# Designing a nanobody against a TetR/AcrR family regulator

How does a binder grip a surface that mixes charged side chains, small hydrophobic patches and exposed backbone? Each calls for a different partner, and burying a polar group means replacing the water it loses. Our site, on a TetR/AcrR family transcriptional regulator from Actinomycetes, poses this problem across a helix, short strands and loops. All structures and effects on binding here come from computation, not experiment.

The target: MPKGVTKRRPRTRAALLRAALATFAAHGFHASTIEQICEAAGYTRGAFYSNFGSKDELFLALFDDHSARIVSRIAELIDAATAEEFTLQDVADALSDIEPAERDWYLVSTEFTLHAIRNPHAARALAEHDARLRAEIARGLREQLTRAGRALTVDADELARLLIAIREGGLAQSYVEPDRLPPGRLERRFLVPLLTALTTDLG

The starting nanobody: DVQLQESGGGLVQAGGSLRLSCAASGSVDKFLAMGWWRQAPGKEREFVARIFSDGRIKLADSVKGRFTISIDSAENTLALQMNRLKPEDTAVYYCFAYEEHLYWGQGTQVTVSS

Predicted complex (target, then binder):
Amino acid sequence: MPKGVTKRRPRTRAALLRAALATFAAHGFHASTIEQICEAAGYTRGAFYSNFGSKDELFLALFDDHSARIVSRIAELIDAATAEEFTLQDVADALSDIEPAERDWYLVSTEFTLHAIRNPHAARALAEHDARLRAEIARGLREQLTRAGRALTVDADELARLLIAIREGGLAQSYVEPDRLPPGRLERRFLVPLLTALTTDLG
Amino acid sequence: DVQLQESGGGLVQAGGSLRLSCAASGSVDKFLAMGWWRQAPGKEREFVARIFSDGRIKLADSVKGRFTISIDSAENTLALQMNRLKPEDTAVYYCFAYEEHLYWGQGTQVTVSS
Repeated sequence: MPKGVTKRRPRTRAALLRAALATFAAHGFHASTIEQICEAAGYTRGAFYSNFGSKDELFLALFDDHSARIVSRIAELIDAATAEEFTLQDVADALSDIEPAERDWYLVSTEFTLHAIRNPHAARALAEHDARLRAEIARGLREQLTRAGRALTVDADELARLLIAIREGGLAQSYVEPDRLPPGRLERRFLVPLLTALTTDLG
Repeated sequence: DVQLQESGGGLVQAGGSLRLSCAASGSVDKFLAMGWWRQAPGKEREFVARIFSDGRIKLADSVKGRFTISIDSAENTLALQMNRLKPEDTAVYYCFAYEEHLYWGQGTQVTVSS
């Protein structure tokens, strides 16, 4: 009999996370109930509470899952760059990619951010999760910009904040008027000039 | 925080060789990139060579086949071997190192007489 975590526990958690994202996106974070999420996932409230203590904890688990997906996607796009010489354009292209599934995430994360602004406990928890994602982005920026022959002239953590702000602000506008501003258009147009201005040539 | 000190510059006849060294106060293994730029009087700075932490090397087209860049982790130095020197190689050569910040040495003069 194998010891440790069974395959059913990871499947239960994954199913609850998928159902939660869909439920929150359809009904809103506050209006969604744990019962609705459980029904959508095919599990009980008992199974829910075995994995999460609250809707806030469930959102924060979604945050970590989404963060891992974003980091993995950027890495995949960078690995797919086949040019003999890795360039600043390759970094910018990877950062400009917005998948269609990002819309549901944008809706849910924006609602949770508004909730966190009104609730200091939620704000502290969100800030901790934000900081971990930002640190991964900052480390990746330093490494990939150096590979592209560019040295940062600004703090990498602050640049990561700026890039996240551009992505979120751009999506806000894109989802209101998608025909006029497709997702990722601002990044595709402005990231290379921006990164050029915030770096210096290593040659 | 990081201090870089170049050595090995001097006067040499065209066709000759020089080896520049750059000693770093911190471990050379911590840097993401190290390299050399040069500046001739009245001209803009010019890239010469760099080496990345993963071992990748880039040389300026003007020095390919003549210059070699290397890191000696045991001596904690960056080196630039310059062969078949030309008068147009005359310049002050600056070592750089990059990790969190970009650090520069004070420079060493290389003069190639015709």

Residues are numbered sequentially along each chain, without an antibody numbering scheme. Each candidate is made from, and compared with, the best so far, which we call the working design.

1. Is R50->Q good or bad for binding? Prediction: very bad. In the nanobody's CDR2, R50 lies against target L202 and hydrogen-bonds to the backbone of target G203. With glutamine there is no reliable model of the complex, perhaps because the shorter, neutral side chain cannot do both jobs.

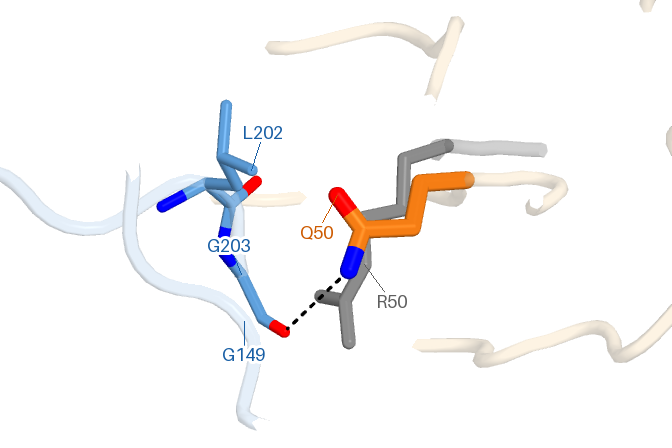
R50->Q near target L202 and G203, with the old side chain gray, the new one orange and target residues blue. These views use one predicted model apiece and draw its polar contacts as dashes; the text goes by what most predictions agree on, which may be fewer bonds.

2. Does binding get better or worse with L32->I and Y98->A? Prediction: much worse, most likely. L32 in CDR1 rests on target R142 and T146. Y98 in CDR3 covers target T146, A151 and L202 and hydrogen-bonds to the L152 backbone. The candidate finds no convincing fit. Losing the ring and its hydroxyl is a plausible cause, though the isoleucine may contribute.

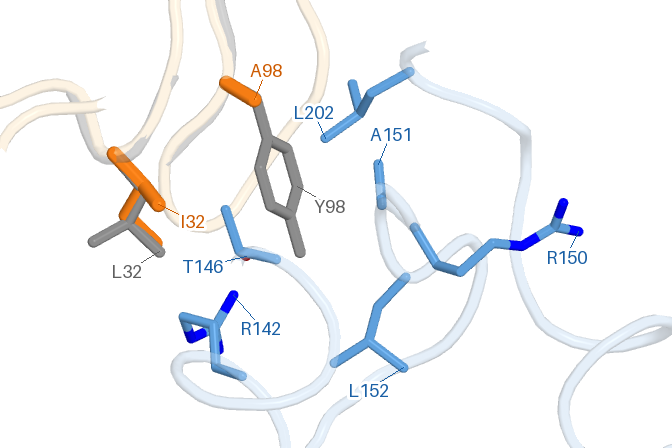
L32->I and Y98->A, overlaid on the earlier pose, near target R142, T146, A151 and L202.

3. Which way does binding move with L32->F and Y98->N? Prediction: sharply downward. Placement on the target is again uncertain. Asparagine can hydrogen-bond but lacks tyrosine's reach and broad face, while phenylalanine adds bulk beside the target helix. Either could be responsible.

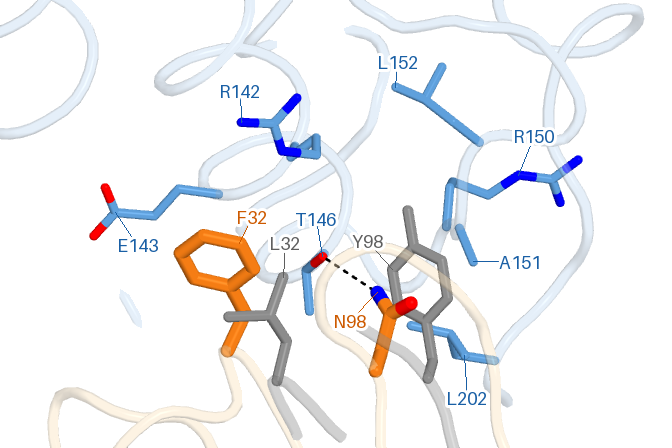
L32->F and Y98->N near target R142, T146, L152 and L202.

4. Does a candidate with K58->Y and E100->M outperform the working design? Prediction: no, it falls far short. K58 in CDR2 touches target G203 and hydrogen-bonds to its backbone, whereas E100 in CDR3 only grazes target R142. No dependable pose emerges. Lysine has more contact to lose, but the two effects cannot be separated.

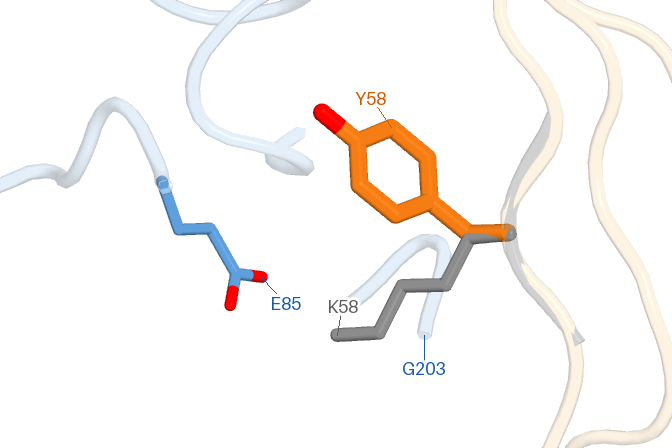
K58->Y, overlaid on the earlier pose, near target E85 and G203.

5. Should we expect L32->F with A33->R to keep, gain or lose binding? Prediction: a heavy loss. Both CDR1 side chains grow where the originals already meet the target, with A33 just brushing target T146 and L202. Crowding may explain why no clear binding mode survives.

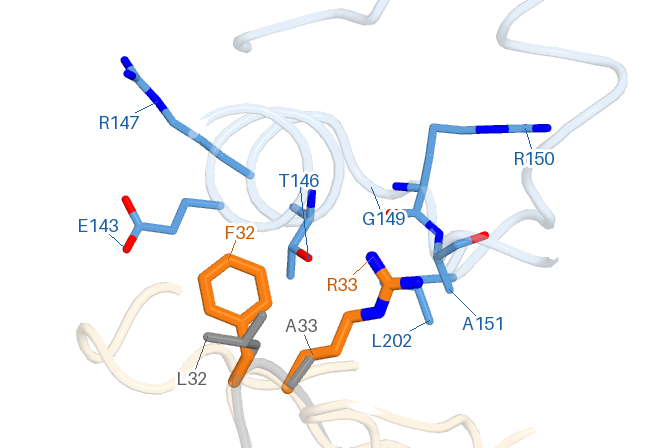
L32->F and A33->R, overlaid on the earlier pose, near target T146, R147 and L202.

6. Is Y98->D good or bad for binding? Prediction: very bad. Changing this position alone is enough to leave the pose unresolved. Aspartate offers a short, charged group where tyrosine spreads over target T146, A151 and L202, a largely nonpolar patch.

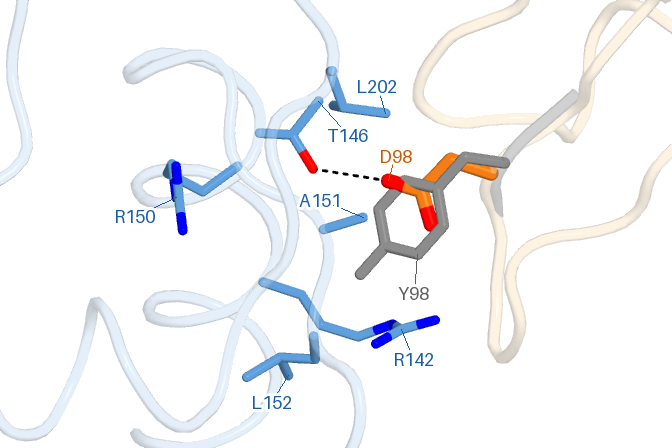
Y98->D near target T146, A151, L152 and L202.

7. Is binding expected to get worse or better with Y98->R? Prediction: much worse, most likely. Arginine has length and hydrogen-bond donors, yet yields no trustworthy complex. With both charges faring badly, the patch probably prefers a neutral ring that can also reach the target's L152 backbone.

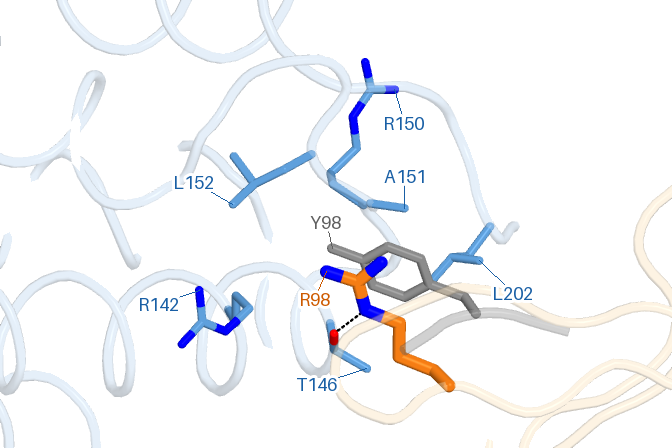
Y98->R near target T146, A151, L152 and L202.

8. Where does binding go with Y98->A and L102->Y? Prediction: steeply down. L102 in CDR3 lightly touches target A151, T200 and L202. The candidate has no well-defined pose, so a tyrosine here apparently cannot replace the one removed from position 98.

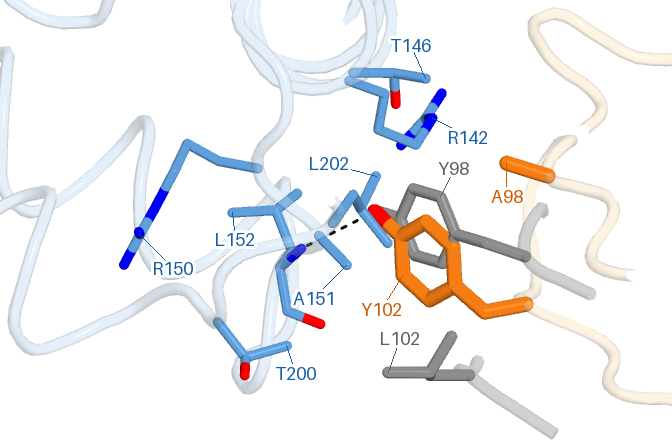
Y98->A and L102->Y near target A151, T200 and L202.

9. Does R56->W outperform the working design? Prediction: yes, it does. R56 in CDR2 sits near target R147, positive against positive. Tryptophan removes that pairing and settles against target T82, while the nanobody's D54 gains a salt bridge to R147. Both relieved repulsion and new packing probably help. This becomes the working design.

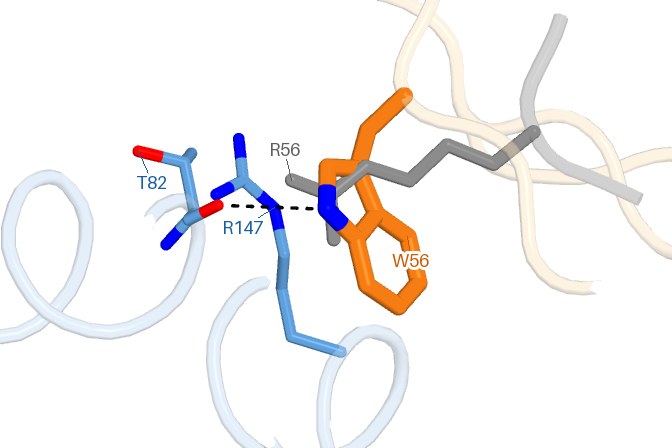
R56->W near target T82 and R147.

10. Is L102->E likely to keep, gain or lose binding? Prediction: to lose a great deal. In the working design, L102 now rests against target L202. Glutamate gives no credible pose, plausibly because it brings a charge to a hydrophobic contact.

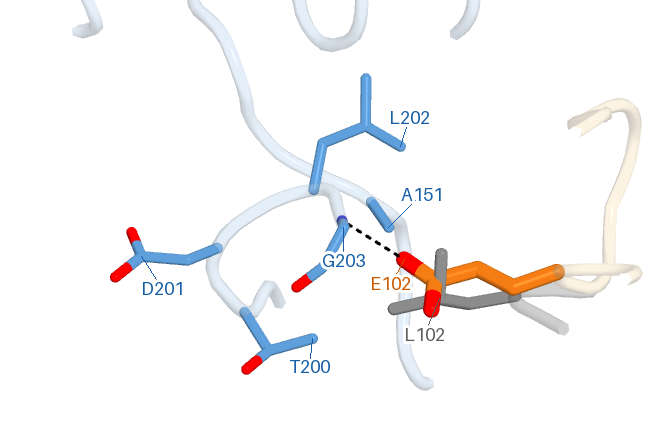
L102->E near target A151, D201 and L202.

11. Are L32->Q and F96->Y together good or bad for binding? Prediction: bad. Q32 keeps leucine's contact with target R142 and adds a hydrogen bond to target T146. In CDR3, Y96 keeps phenylalanine's contact with target L202 and bonds to its backbone. These gains do not explain the decline, though the new bonds may not repay the cost of shedding water.

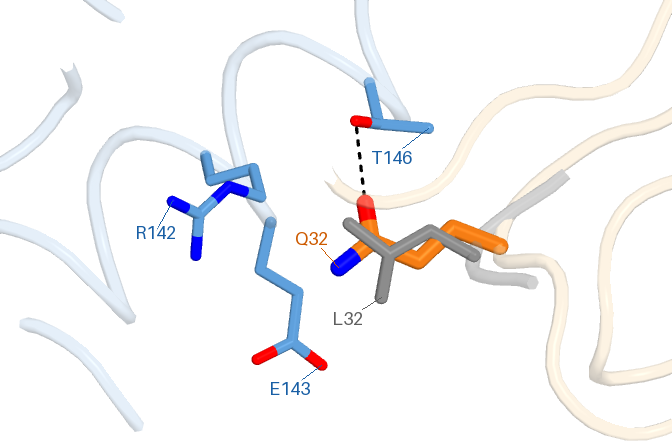
L32->Q near target R142, E143 and T146.

12. Does binding get better or worse with R50->K and D54->L? Prediction: much worse, most likely. R50 now hydrogen-bonds to the target's T146 backbone, and D54 pairs with target R147. Lysine keeps the charge but offers fewer donors, and leucine cannot form a salt bridge. With both changed, the model cannot place the nanobody reliably.

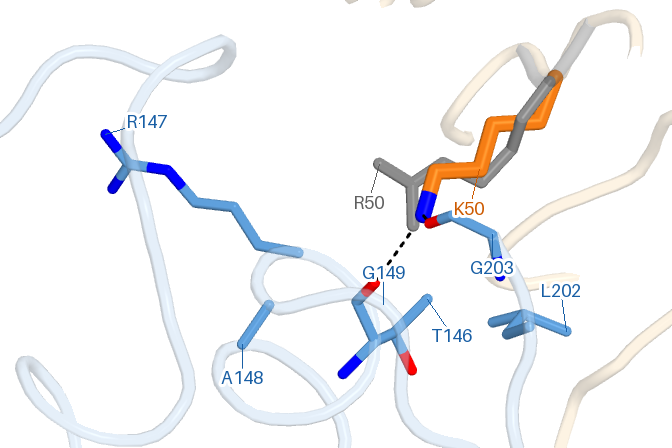
R50->K near target T146, R147 and G203.

13. Which way does binding move with F52->E and W56->R? Prediction: upward. In CDR2, F52 leans on target T146 and R147, which E52 hardly reaches. R56 gives up tryptophan's contact with target T82 and lies against R147 despite their like charges. The nanobody's R50 gains a bond to the R147 backbone, but D54 loses its salt bridge and Y98 its contact with target R142. The contacts do not readily explain the gain. Still, this new working design differs from the start only by F52->E, which points to the glutamate.

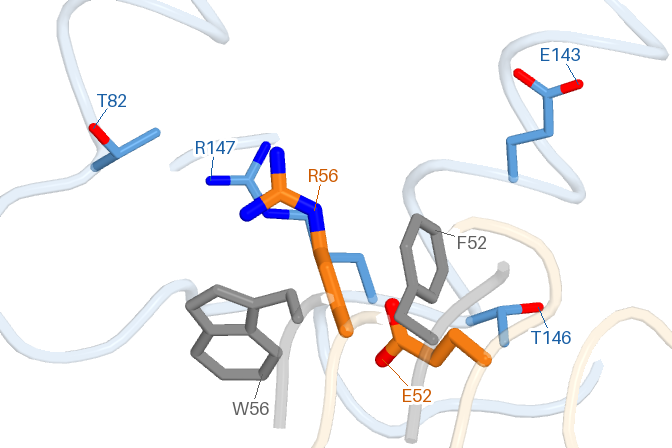
F52->E and W56->R near target T82, T146 and R147.

14. With E52 in place, does R56->W outperform the working design? Prediction: yes, it does. Instead of setting a positive charge beside target R147, W56 packs against R147 and E84 and hydrogen-bonds to the target's T82 backbone. The nanobody's E52 now salt-bridges to R147 and meets target T146, and R50 regains contact with target L202. The acid and the ring seem to suit each other, and both carry forward.

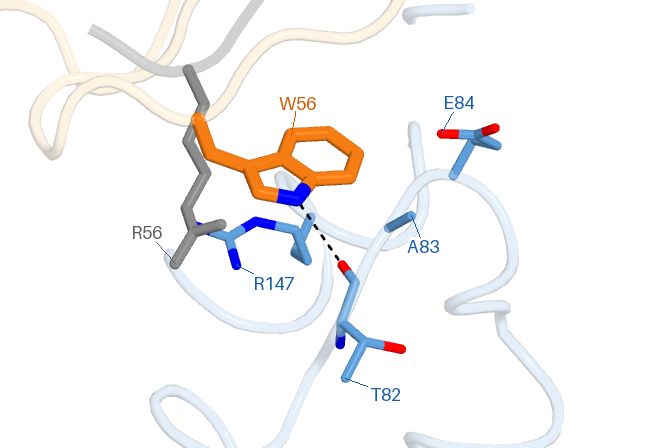
R56->W near target T82, E84 and R147.

15. Should R50->W keep, gain or lose binding? Prediction: a large loss. R50 now bonds to the backbone of target T146, R147 and G203 while lying against L202. Tryptophan, rigid and with a single side-chain donor, is unlikely to reproduce that network, and no firm pose is found.

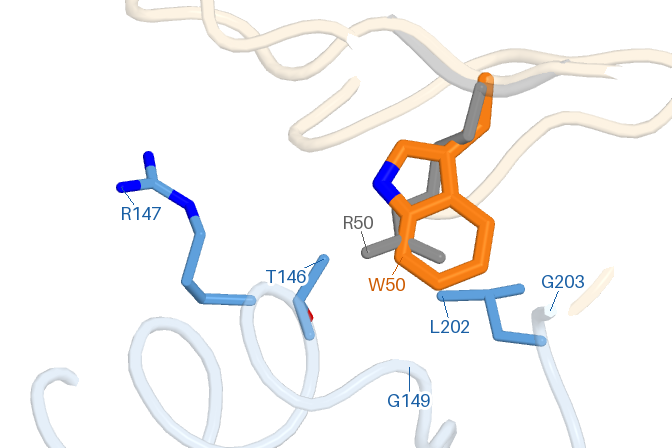
R50->W, overlaid on the earlier pose, near target T146, R147, L202 and G203.

16. Are R50->K and W56->D good or bad for binding? Prediction: very bad. K50 keeps the backbone bonds to target T146 and G203 but loses the one to R147, along with the L202 packing. D56 makes no lasting contact, so an acid near R147 is not automatically useful. The nanobody's E52 also loses its salt bridge and T146 contact, and W37 its bond to the L202 backbone. Either substitution could drive the loss.

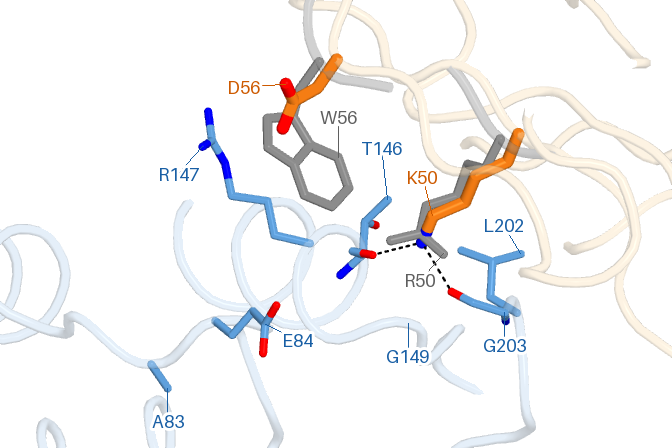
R50->K and W56->D near target E84, T146, R147 and G203.

17. Is binding expected to get worse or better with E52->T? Prediction: worse, most likely. Glutamate contacts target T146 and R147 and pairs with the latter's charge, while threonine scarcely reaches either. The nanobody's D54 salt bridge and R50 bond to the T146 backbone also vanish. That probably outweighs separating its E100 from the like-charged target D155.

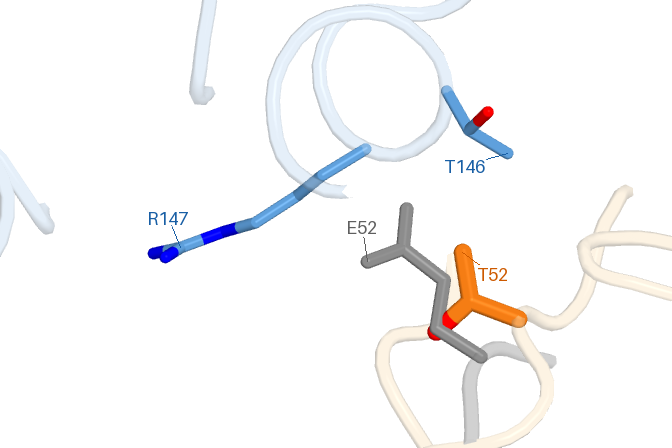
E52->T near target T146 and R147.

The best design overall is candidate 14, carrying F52->E and R56->W. It is predicted to bind far better than the start, with a confidently modelled interface.

Its sequence: DVQLQESGGGLVQAGGSLRLSCAASGSVDKFLAMGWWRQAPGKEREFVARIESDGWIKLADSVKGRFTISIDSAENTLALQMNRLKPEDTAVYYCFAYEEHLYWGQGTQVTVSS

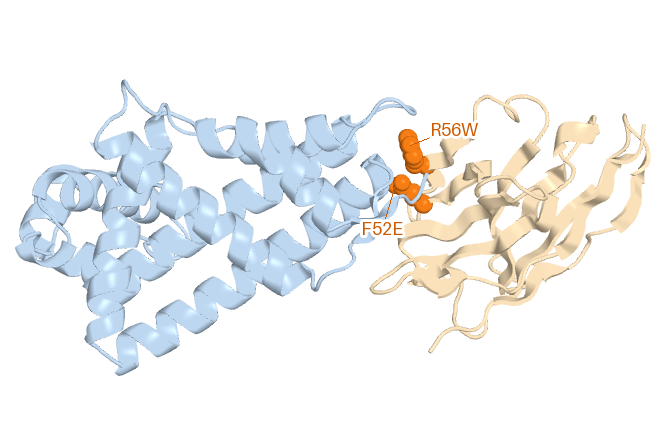
The final complex, with the target pale blue, the nanobody pale orange and the side chains that differ from the start as orange spheres.

What does this target want? Around its R147, the predictions favor acids at nanobody positions 52 and 54, with a tryptophan at 56 that reaches toward target T82 and E84. They favor arginine at 50, whose several donors engage the target backbone at T146, R147 and G203, and tyrosine at 98, covering target T146, A151 and L202 while bonding to L152. The nanobody's W37 and F96 also enclose L202, L32 rests on target R142, F47 and K58 meet target G203, and K64 pairs with target E84, though none of these is tested alone.

The predictions argue against replacing R50 or Y98, putting an acid at 102, shortening E52 to threonine, or leaving arginine at 56 beside the target's own. They also caution that extra hydrogen bonds need not improve predicted binding.